# A helical minibinder against an IS701-like transposase domain

The target was a transposase IS701-like DDE domain-containing protein from Eubacteriales, and the sequence used may represent just one domain of it.

Target sequence: MYLQSVFDKLVDITEPICQAIDSNLASILLFDTSGVEAYVTENNPKYANRIIKQLKSYAKSMNFDSSYDPYKVAYASMPTSASSNHEVKQQYINRHFCYAYKFGIITNGLGIVRSIYFYDKDYLAYHPDIVVEKKAKSPDKDKSLADSKALLPTLKDFKTRHPGIKPYIFLGDAAFDTIEIYKSLF

The site ran along the target's N-terminal helical stretch and onto the neighboring strands and loops. The starting binder had 64 residues and met this surface with two helices.

Starting design: DKKKFAFEFKFKRAEKNYAKLVDLYEKKKKKGDSSPSDKKKKKFLKKFAEELEEARKEMEEALQ

Predicted starting complex, target first:
């Protein structure tokens, strides 16, 4: 509430600085989604390690070959959200599984953050077009569908909050590689 | 608490923005740009630091 308003204000007052440093890089925006780990039981290493240990023992007794990965199986079988807080979702971040709040982030070509949106219950109630779900059992093979569903609503909200910022290029994750999104927004 | 967590996360990112802008300013200054644009950047960075400190104080009061 107050801090989001202050953050939006800080973004606006720094835009002339970004433009003065490098107007081309400042006019490029990049969208991505990520997560920040929450304090929930499912993030306790002992919780996941117990399941992994059981799966290793089972694999040994059944003579599974070396292609069996008990780590991936364990995290695929674990809940999609934390039991104490269903807004905290299982995600794959920085090469490890964790339970995290999902957020969208917009940075410019200088690496300066222009926007951060937590996709919590309250935000999603006002933005029903945003879908934030972890659907893949294997993180190596699936980009979250939520990233593609979050792009346009997040950009519309950004445009509303920052009408004075007018990028000429907007880039997403490889899963968002569509020129039609750029044309519809700018 | 979810409110405190979100506030602290955004505050930390605002601090990183400030640090990055200072770094980019210094790199441009080393390339010989001592024009009025340097004074304008310095003025904006000072204002940014002041607003960030005010936000930190407001956050601490709200979360007591």
């Amino acid at each position: 509430m107050y801090l989001q308003s202050v953050f939006d204000k800080l973004v606006d007052i720094t835009e002339p600085i970004c433009q003065a440093i490098d107007s081309n890089l400042a006019s490029i925006l990049l969208f991505d989604t990520s997560g920040v780990e929450a304090y929930v039981t499912e993030n306790n290493p002992k919780y996941a390690n117990r399941i992994i240990k059981q799966l290793k023992s089972y694999a040994k007794s059944m003579n599974f070959d070396s292609s069996y990965d008990p780590y991936k199986v364990a995290y695929a079988s674990m809940p999609t959200s934390a039991s104490s807080n269903h807004e905290v979702k299982q995600q794959y971040i920085n090469r490890h599984f964790c339970y995290a709040y999902k957020f969208g982030i917009i940075t410019n070509g200088l690496g300066i953050v222009r926007s951060i949106y937590f996709y919590d219950k309250d935000y999603l109630a006002y933005h029903p077009d945003i879908v934030v779900e972890k659907k893949a059992k294997s993180p190596d093979k699936d980009k979250s569908l939520a990233d593609s569903k979050a792009l346009l609503p997040t950009l519309k909200d950004f445009k509303t909050r920052h009408p004075g910022i007018k990028p000429y290029i907007f880039l997403g994750d490889a899963a968002f590689d569509t020129i039609e999104i750029y044309k519809s927004l700018f | 608490d979810k409110k405190k967590f979100a506030f602290e996360f955004k505050f930390k990112r605002a601090e990183k923005n400030y640090a990055k802008l200072v770094d980019l300013y210094e790199k441009k200054k080393k390339k010989g740009d001592s024009s009025p644009s340097d004074k304008k950047k310095k003025k904006f960075l000072k204002k940014f630091a002041e607003e960030l400190e005010e936000a930190r104080k407001e956050m601490e009061e709200a979360l007591q």

The binder's first helix reached from the target's strands, around V36 and F118, past the loop at I112 to I21. Its second helix ran back along the target's helical face, from A20 toward K9. Each trial applied one or more edits to the best design so far, called the incumbent, and was compared with it. All structures and outcomes here were computed with a structural model and, though plausible, have not been checked by experiment.

## The helical face and the strand patch

Trial 1 changed the binder's L to F at position 21 and F to N at position 48, and the predicted effect was strongly negative. L21 had rested on target T14 and I112, while F48 had covered target L10 and T14 from the second helix. The variant could not be placed reliably, so its contacts were unknown. A ring may have been too bulky at 21, or a small polar amide may have left the target's L10 poorly covered. The pair of edits could not separate these possibilities.

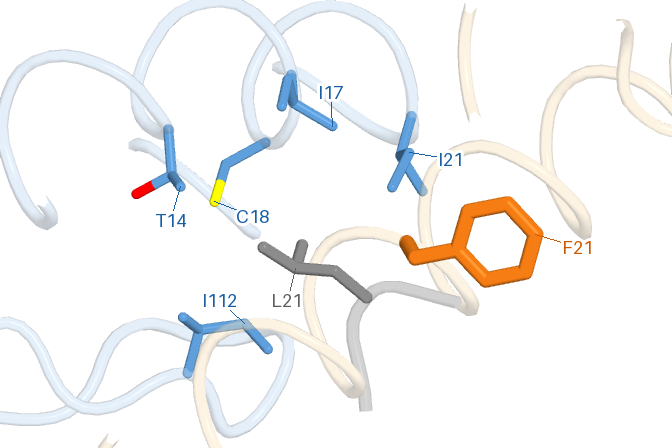
L to F at binder position 21 near target T14, I17 and I112, with the variant laid onto the earlier pose, the old side chain in gray, the new one in orange and target residues in blue. Only one of the repeated predictions is pictured each time, with dashes for its possible hydrogen bonds; the discussion ignores those that don't recur across predictions.

Trial 2 changed E to Y at position 51 and came out about level in the prediction. The glutamate had formed a salt bridge with target K9 and leaned on I13. Tyrosine gave up the charge pair and lay against target K9, L10 and I13, while binder F5 picked up target F118. The added nonpolar contact may have offset the lost salt bridge. The starting design remained the incumbent.

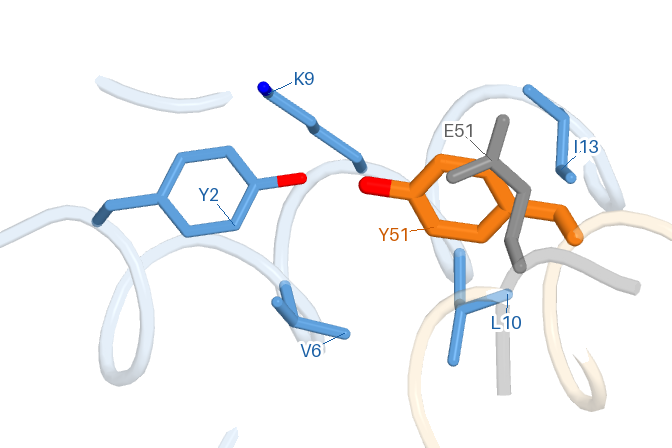
E to Y at binder position 51, with target K9, L10 and I13.

Trial 3, with F to L at position 9 and F to I at position 48, was a poorer predicted binder. Binder F9 had sat on a hydrophobic patch formed by target V36, F103, I116 and F118, and F48 on target L10 and T14. No dependable pose emerged for the variant. Both replacements were still hydrophobic, which suggested that the size or flat shape of at least one ring mattered.

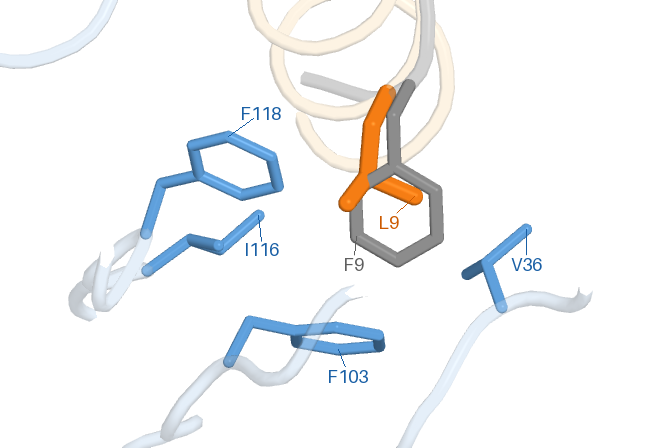
F to L at binder position 9, with target V36, F103, I116 and F118.

## The edges of the site

Trial 4 changed K to Q at position 12 and F to G at position 44, and it came out ahead in the prediction. Position 12 had no consistent contact with the target before or after. F44 had lain on target P16 and I17, whereas glycine only grazed I13 and I17. Elsewhere, binder K28 gained packing against target I21. These contacts did not readily explain the improvement, and neither edit was tested alone, but the ring at 44 was evidently dispensable. Both edits were carried forward.

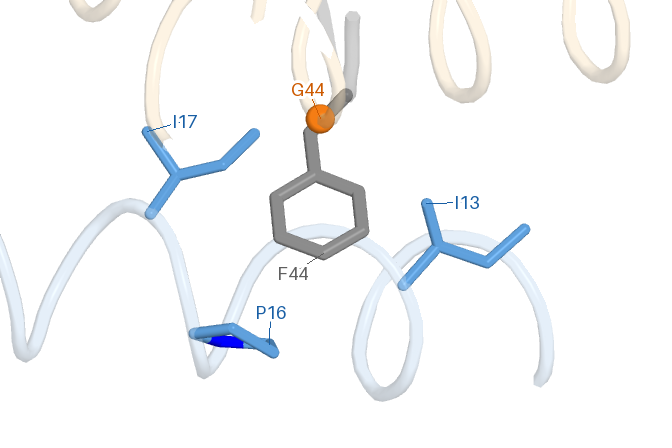
F to G at binder position 44, with target I13, P16 and I17.

Trial 5 made four edits: K to E at position 2, R to M at position 13, K to R at position 28 and K to L at position 47. The predicted effect was positive. M13 kept the contact with target I116 and L47 the one with target I13, so in both places a nonpolar side chain replaced a charged one against an isoleucine. R28 still lay on target I21 and formed a salt bridge with D22, in place of the lysine's hydrogen bond to the I21 backbone.

The edit at position 2 looked unfavorable, since it traded a salt bridge with target E87 for a negative charge close to E87 and D120. Better hydrophobic matching at 13 and 47 may have outweighed that cost, although no single edit could be credited. This variant became the incumbent with all four.

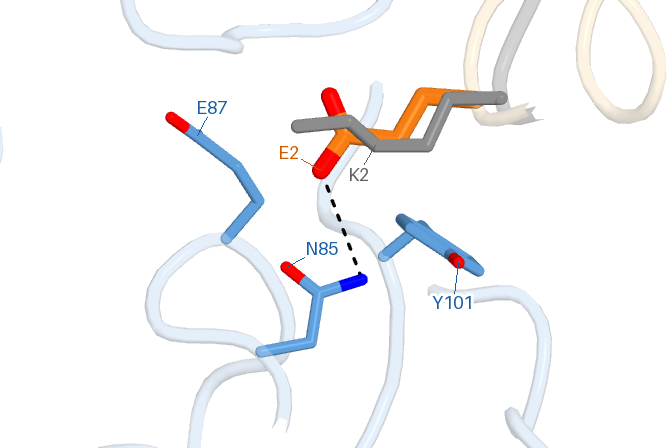
K to E at binder position 2, with target N85, E87 and Y101.

## The strand patch, the loop and the end of the target helix

Trial 6 combined F to H at position 9, K to F at position 40, L to E at position 45 and L to V at position 52. It fell far behind in the prediction. Binder K40 had made no regular contact and L52 had only brushed target L10, but F9 had covered the strand patch and L45 had rested on target I17. The model found no convincing placement for the variant. A polar ring and a carboxylate facing those hydrophobic surfaces were the likeliest causes.

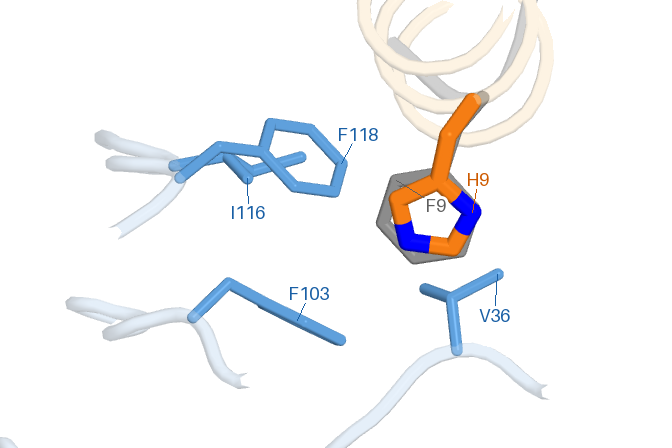
F to H at binder position 9, with target V36, F103, I116 and F118.

In trial 7, F to M at position 9 and N to S at position 17 gave a poorer predicted binder. Serine preserved what asparagine had done, touching target I112 and V113 and hydrogen bonding to the V113 backbone. Methionine, however, kept only a faint contact with target V36 and lost the rest of the patch. The pose shifted, and binder E2 moved away from target E87 and D120 toward A38, Y39 and Y101. The contacts pointed to position 9, where a flexible chain seemed unable to seat the helix as the ring had.

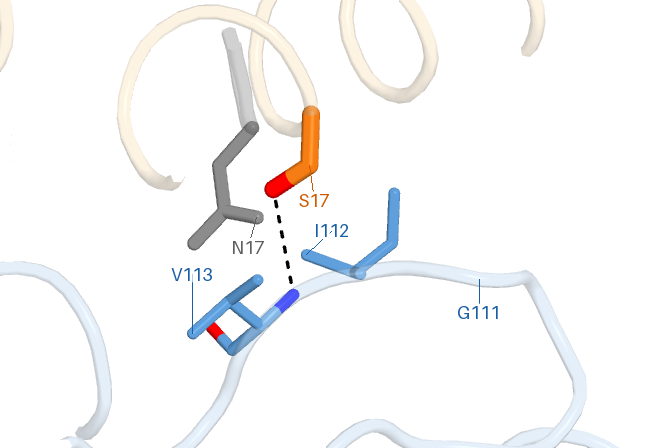
N to S at binder position 17, with target G111, I112 and V113.

Trial 8 changed only K to V at position 41, and the predicted effect was strongly positive. Both residues packed against target A20 and I21, but valine did so with a compact, uncharged side chain suited to that nonpolar spot. Around it, binder S37 gained a hydrogen bond to the target's A20 backbone, L21 reached target I17, and F48 reached target I13. Binder L24 lost target I21, and E51 lost target L10. Removing the long, charged lysine probably let the second helix settle more snugly. V41 was carried into the new incumbent.

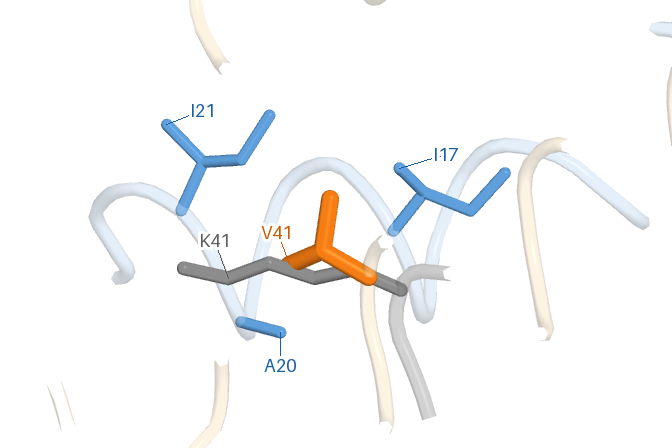
K to V at binder position 41, with target I17, A20 and I21.

## The target's N terminus and adjoining strands

Trial 9 changed F to Y at position 7, K to F at position 10, L to N at position 21 and F to Y at position 48. The result was a much poorer predicted binder. Binder F7 had touched target L3 and Q4, and K10 had hydrogen bonded to Q4 while lying across target F7, I116 and F118. L21 and F48 had covered the target's helical face around T14. With no trustworthy pose, the cause remained open: the edits both removed the lysine's amine and put polar groups where hydrophobic side chains had been.

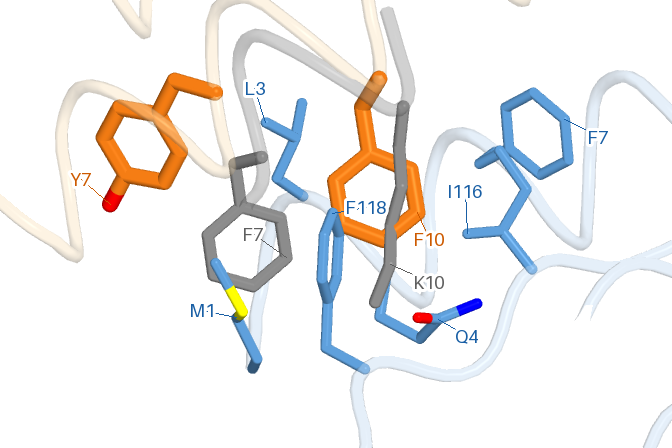
K to F at binder position 10 and F to Y at position 7, with target L3, Q4, F7, I116 and F118.

Trial 10 comprised F to H at position 5, F to L at position 9, N to I at position 17 and L to R at position 45, and it came out far behind in the prediction. Again the variant had no reliable placement. The edits replaced both phenylalanines on the target's strands, removed the amide that had bonded to the target's V113 backbone, and introduced a charge where leucine had met target I17. Any of these could have contributed.

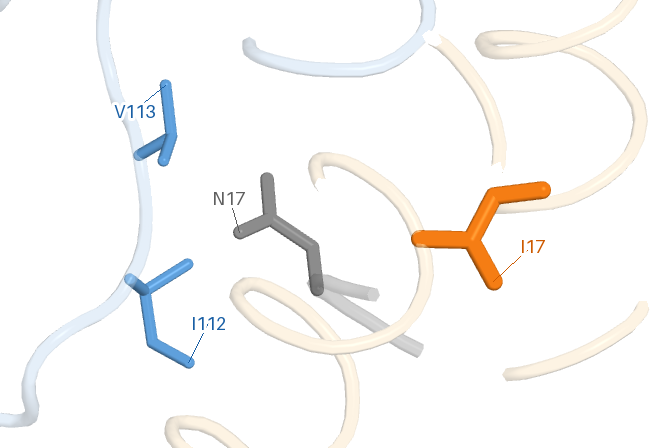
N to I at binder position 17 beside target I112 and V113, with the variant laid onto the earlier pose.

Trial 11 changed K to L at position 10 alone, with a large negative predicted effect. Leucine retained the packing on target F7, I116 and F118 and also touched L3 and Q4, but it could not make the hydrogen bond to Q4. Farther away, binder R28 and S37 lost their hydrogen bonds to the backbone of target I21 and A20. Lysine appeared to serve two purposes here, with its carbon chain on the hydrophobic surface and its amine reaching a polar partner. The same starting residue that was worth replacing at 41 was worth keeping at 10.

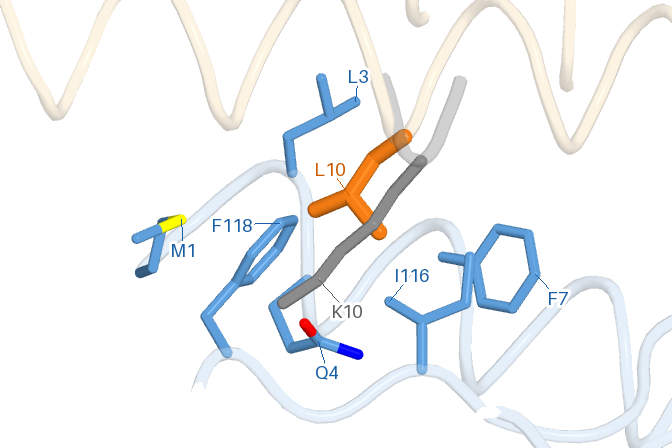
K to L at binder position 10, with target L3, Q4, F7, I116 and F118.

Trial 12 changed E to V at position 2, F to K at position 9, M to E at position 13 and A to E at position 55. It was a far poorer predicted binder. Valine removed the like-charge pairing and touched target Y101 and D120, and binder K3 gained a salt bridge with D120. Against that, binder K9 lay on target V36, F103 and F118 without reaching I116, E13 sat on I116, and position 55 moved from target L10 to V6. Placing these charges on nonpolar surfaces probably cost more than the relief near position 2 returned.

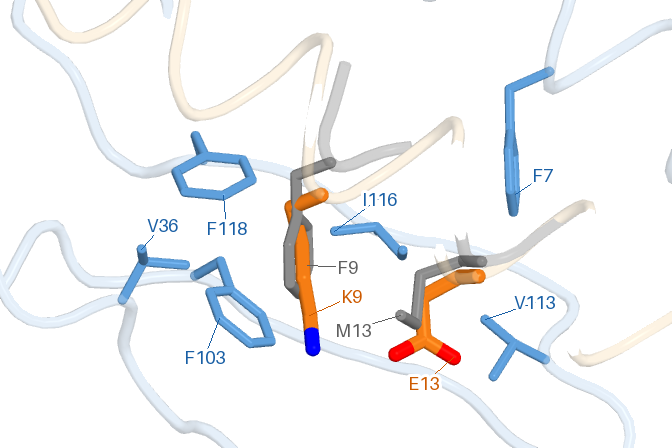
F to K at binder position 9 and M to E at position 13, with target V36, F103, I116 and F118.

For trial 13, F to W at position 7 and A to V at position 14, the predicted effect was negligible. Tryptophan kept target L3 and Q4 and added target F7, while valine touched target F7 and L10 as alanine had. Binder F11 also came into contact with target V6, F7 and L10. The region seemed to have room for larger hydrophobic side chains without rewarding them, and the incumbent stayed.

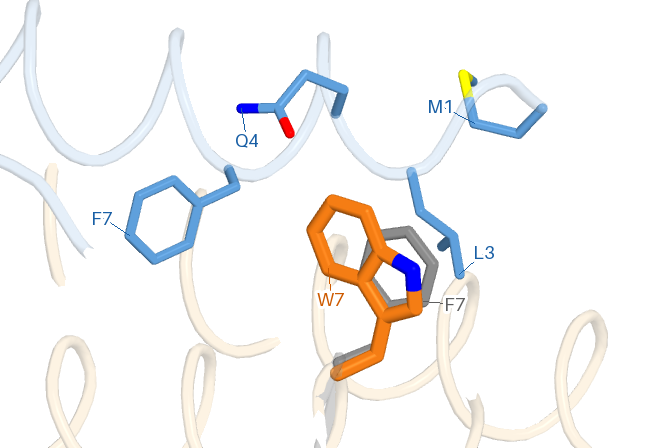
F to W at binder position 7, with target L3, Q4 and F7.

## The two ends of the binder's first helix

Trial 14 changed R back to K at position 28 and left the prediction essentially unchanged. In the incumbent, arginine had packed on target I21 and hydrogen bonded to its backbone. Lysine merely skimmed target A20 and I21, though binder L24 regained I21. The arginine's contacts therefore seemed minor or easily replaced. R28 stayed with the incumbent.

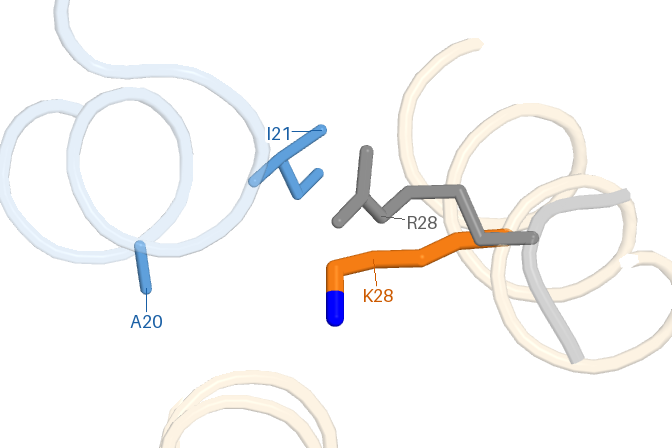
R to K at binder position 28, with target A20 and I21.

Trial 15 changed F to E at position 5, and the predicted effect was negative. The ring had rested on target V36, Y101 and F118. Glutamate kept Y101 but left the other two for A38 and Y39, hydrogen bonding to the Y39 backbone. Binder K4 and E8 also engaged Y39, while K10 lost target F7 and L21 lost target I17. The new contacts at the rim apparently did not repay the loss of aromatic cover on the strands.

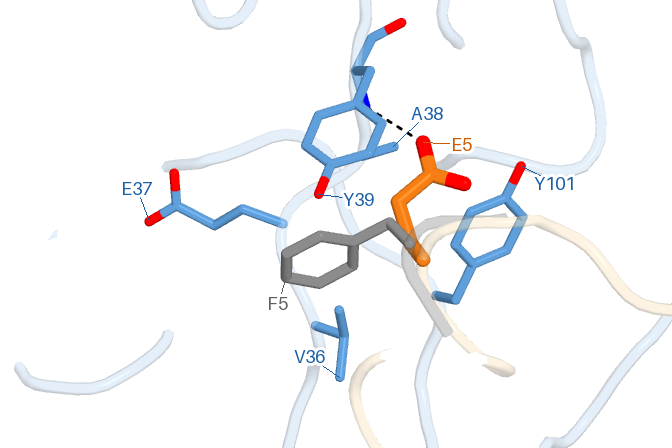
F to E at binder position 5, with the old binder laid onto the new pose and target V36, A38, Y39 and Y101 drawn.

## Across the helical face and the loop

Trial 16 changed K to R at position 10, L to I at position 21, L to Q at position 45 and L to V at position 52. It finished far behind in the prediction. Arginine kept the hydrogen bond to target Q4 but lost I116. Isoleucine retained its predecessor's contacts and added target C18, and valine still touched target L10. Glutamine scarcely reached target I17, and binder V41 and S37 lost their hold around target A20 and I21. Loosening of the second helix was a plausible cause, though the arginine could not be cleared. Keeping the Q4 bond was not enough.

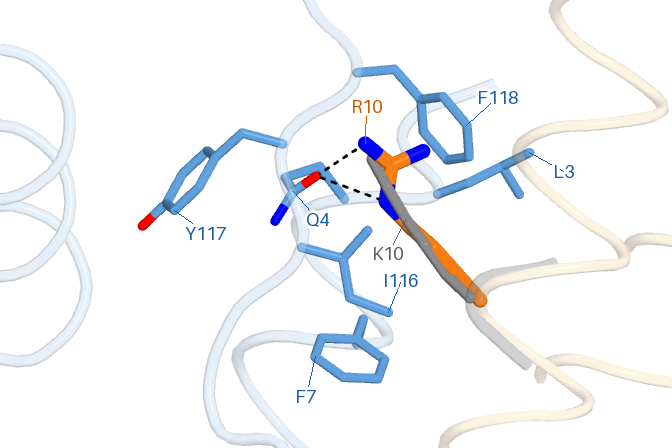
K to R at binder position 10, with target Q4, F7, I116 and F118.

Trial 17 paired F to K at position 5 with N to H at position 17, producing a much poorer predicted binder. Histidine maintained the packing on target I112 and V113 and the hydrogen bond to the V113 backbone. Lysine made no lasting contact where F5 had covered target V36, Y101 and F118. Binder A14 also lost target F7, and S37 lost its bond to target A20. Losing the ring was the more likely explanation, in line with trial 15, although histidine's bulk may have added to the damage.

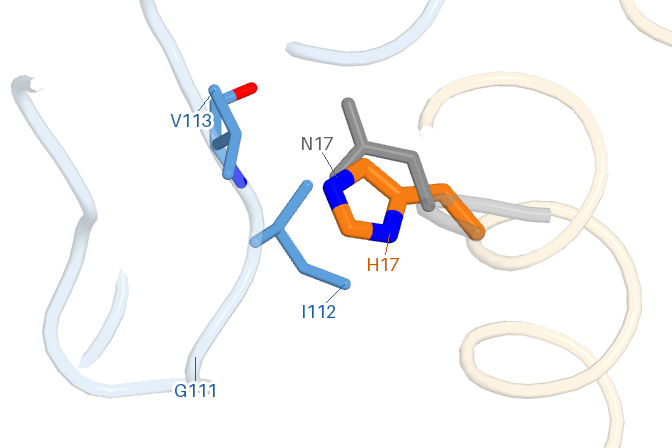
N to H at binder position 17, with target G111, I112 and V113.

## The resulting interface

The best design was the incumbent from trial 8, a far better predicted binder than the start, with a confidently modelled interface. It carried Q12 and G44 from trial 4, E2, M13, R28 and L47 from trial 5, and V41.

Final design: DEKKFAFEFKFQMAEKNYAKLVDLYEKRKKKGDSSPSDKKVKKGLKLFAEELEEARKEMEEALQ

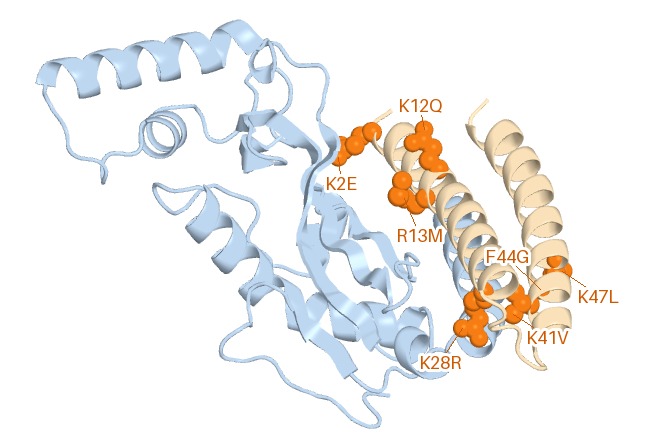
The whole final complex, with the target in pale blue, the binder in pale orange and side chains that differ from the start as orange spheres.

The predictions favored phenylalanine at binder positions 5 and 9, covering the target's V36, Y101, F103, I116 and F118. Every variant that replaced either fell behind, though only position 5 was tested alone. They also favored lysine at 10, spanning hydrophobic surface to reach target Q4, and a compact nonpolar residue such as valine at 41, against target A20 and I21. Single edits supported both preferences.

On less direct evidence, they favored retaining binder L21, L45 and F48 along the target's helical face from L10 to I17, and a side chain at 17 able to hydrogen bond to the target's V113 backbone. Nonpolar residues at 13 and 47 accompanied a predicted gain. Binder positions 7, 14, 28, 44 and 51 tolerated the substitutions seen in the neutral or improved variants, while E2 remained a possible liability beside target E87 and D120.

The predictions argued against putting charged or polar groups on the hydrophobic patches, shrinking the rings on the strands, or trading the lysine at 10 for a purely hydrophobic residue. Extra contacts alone did not make a better predicted binder.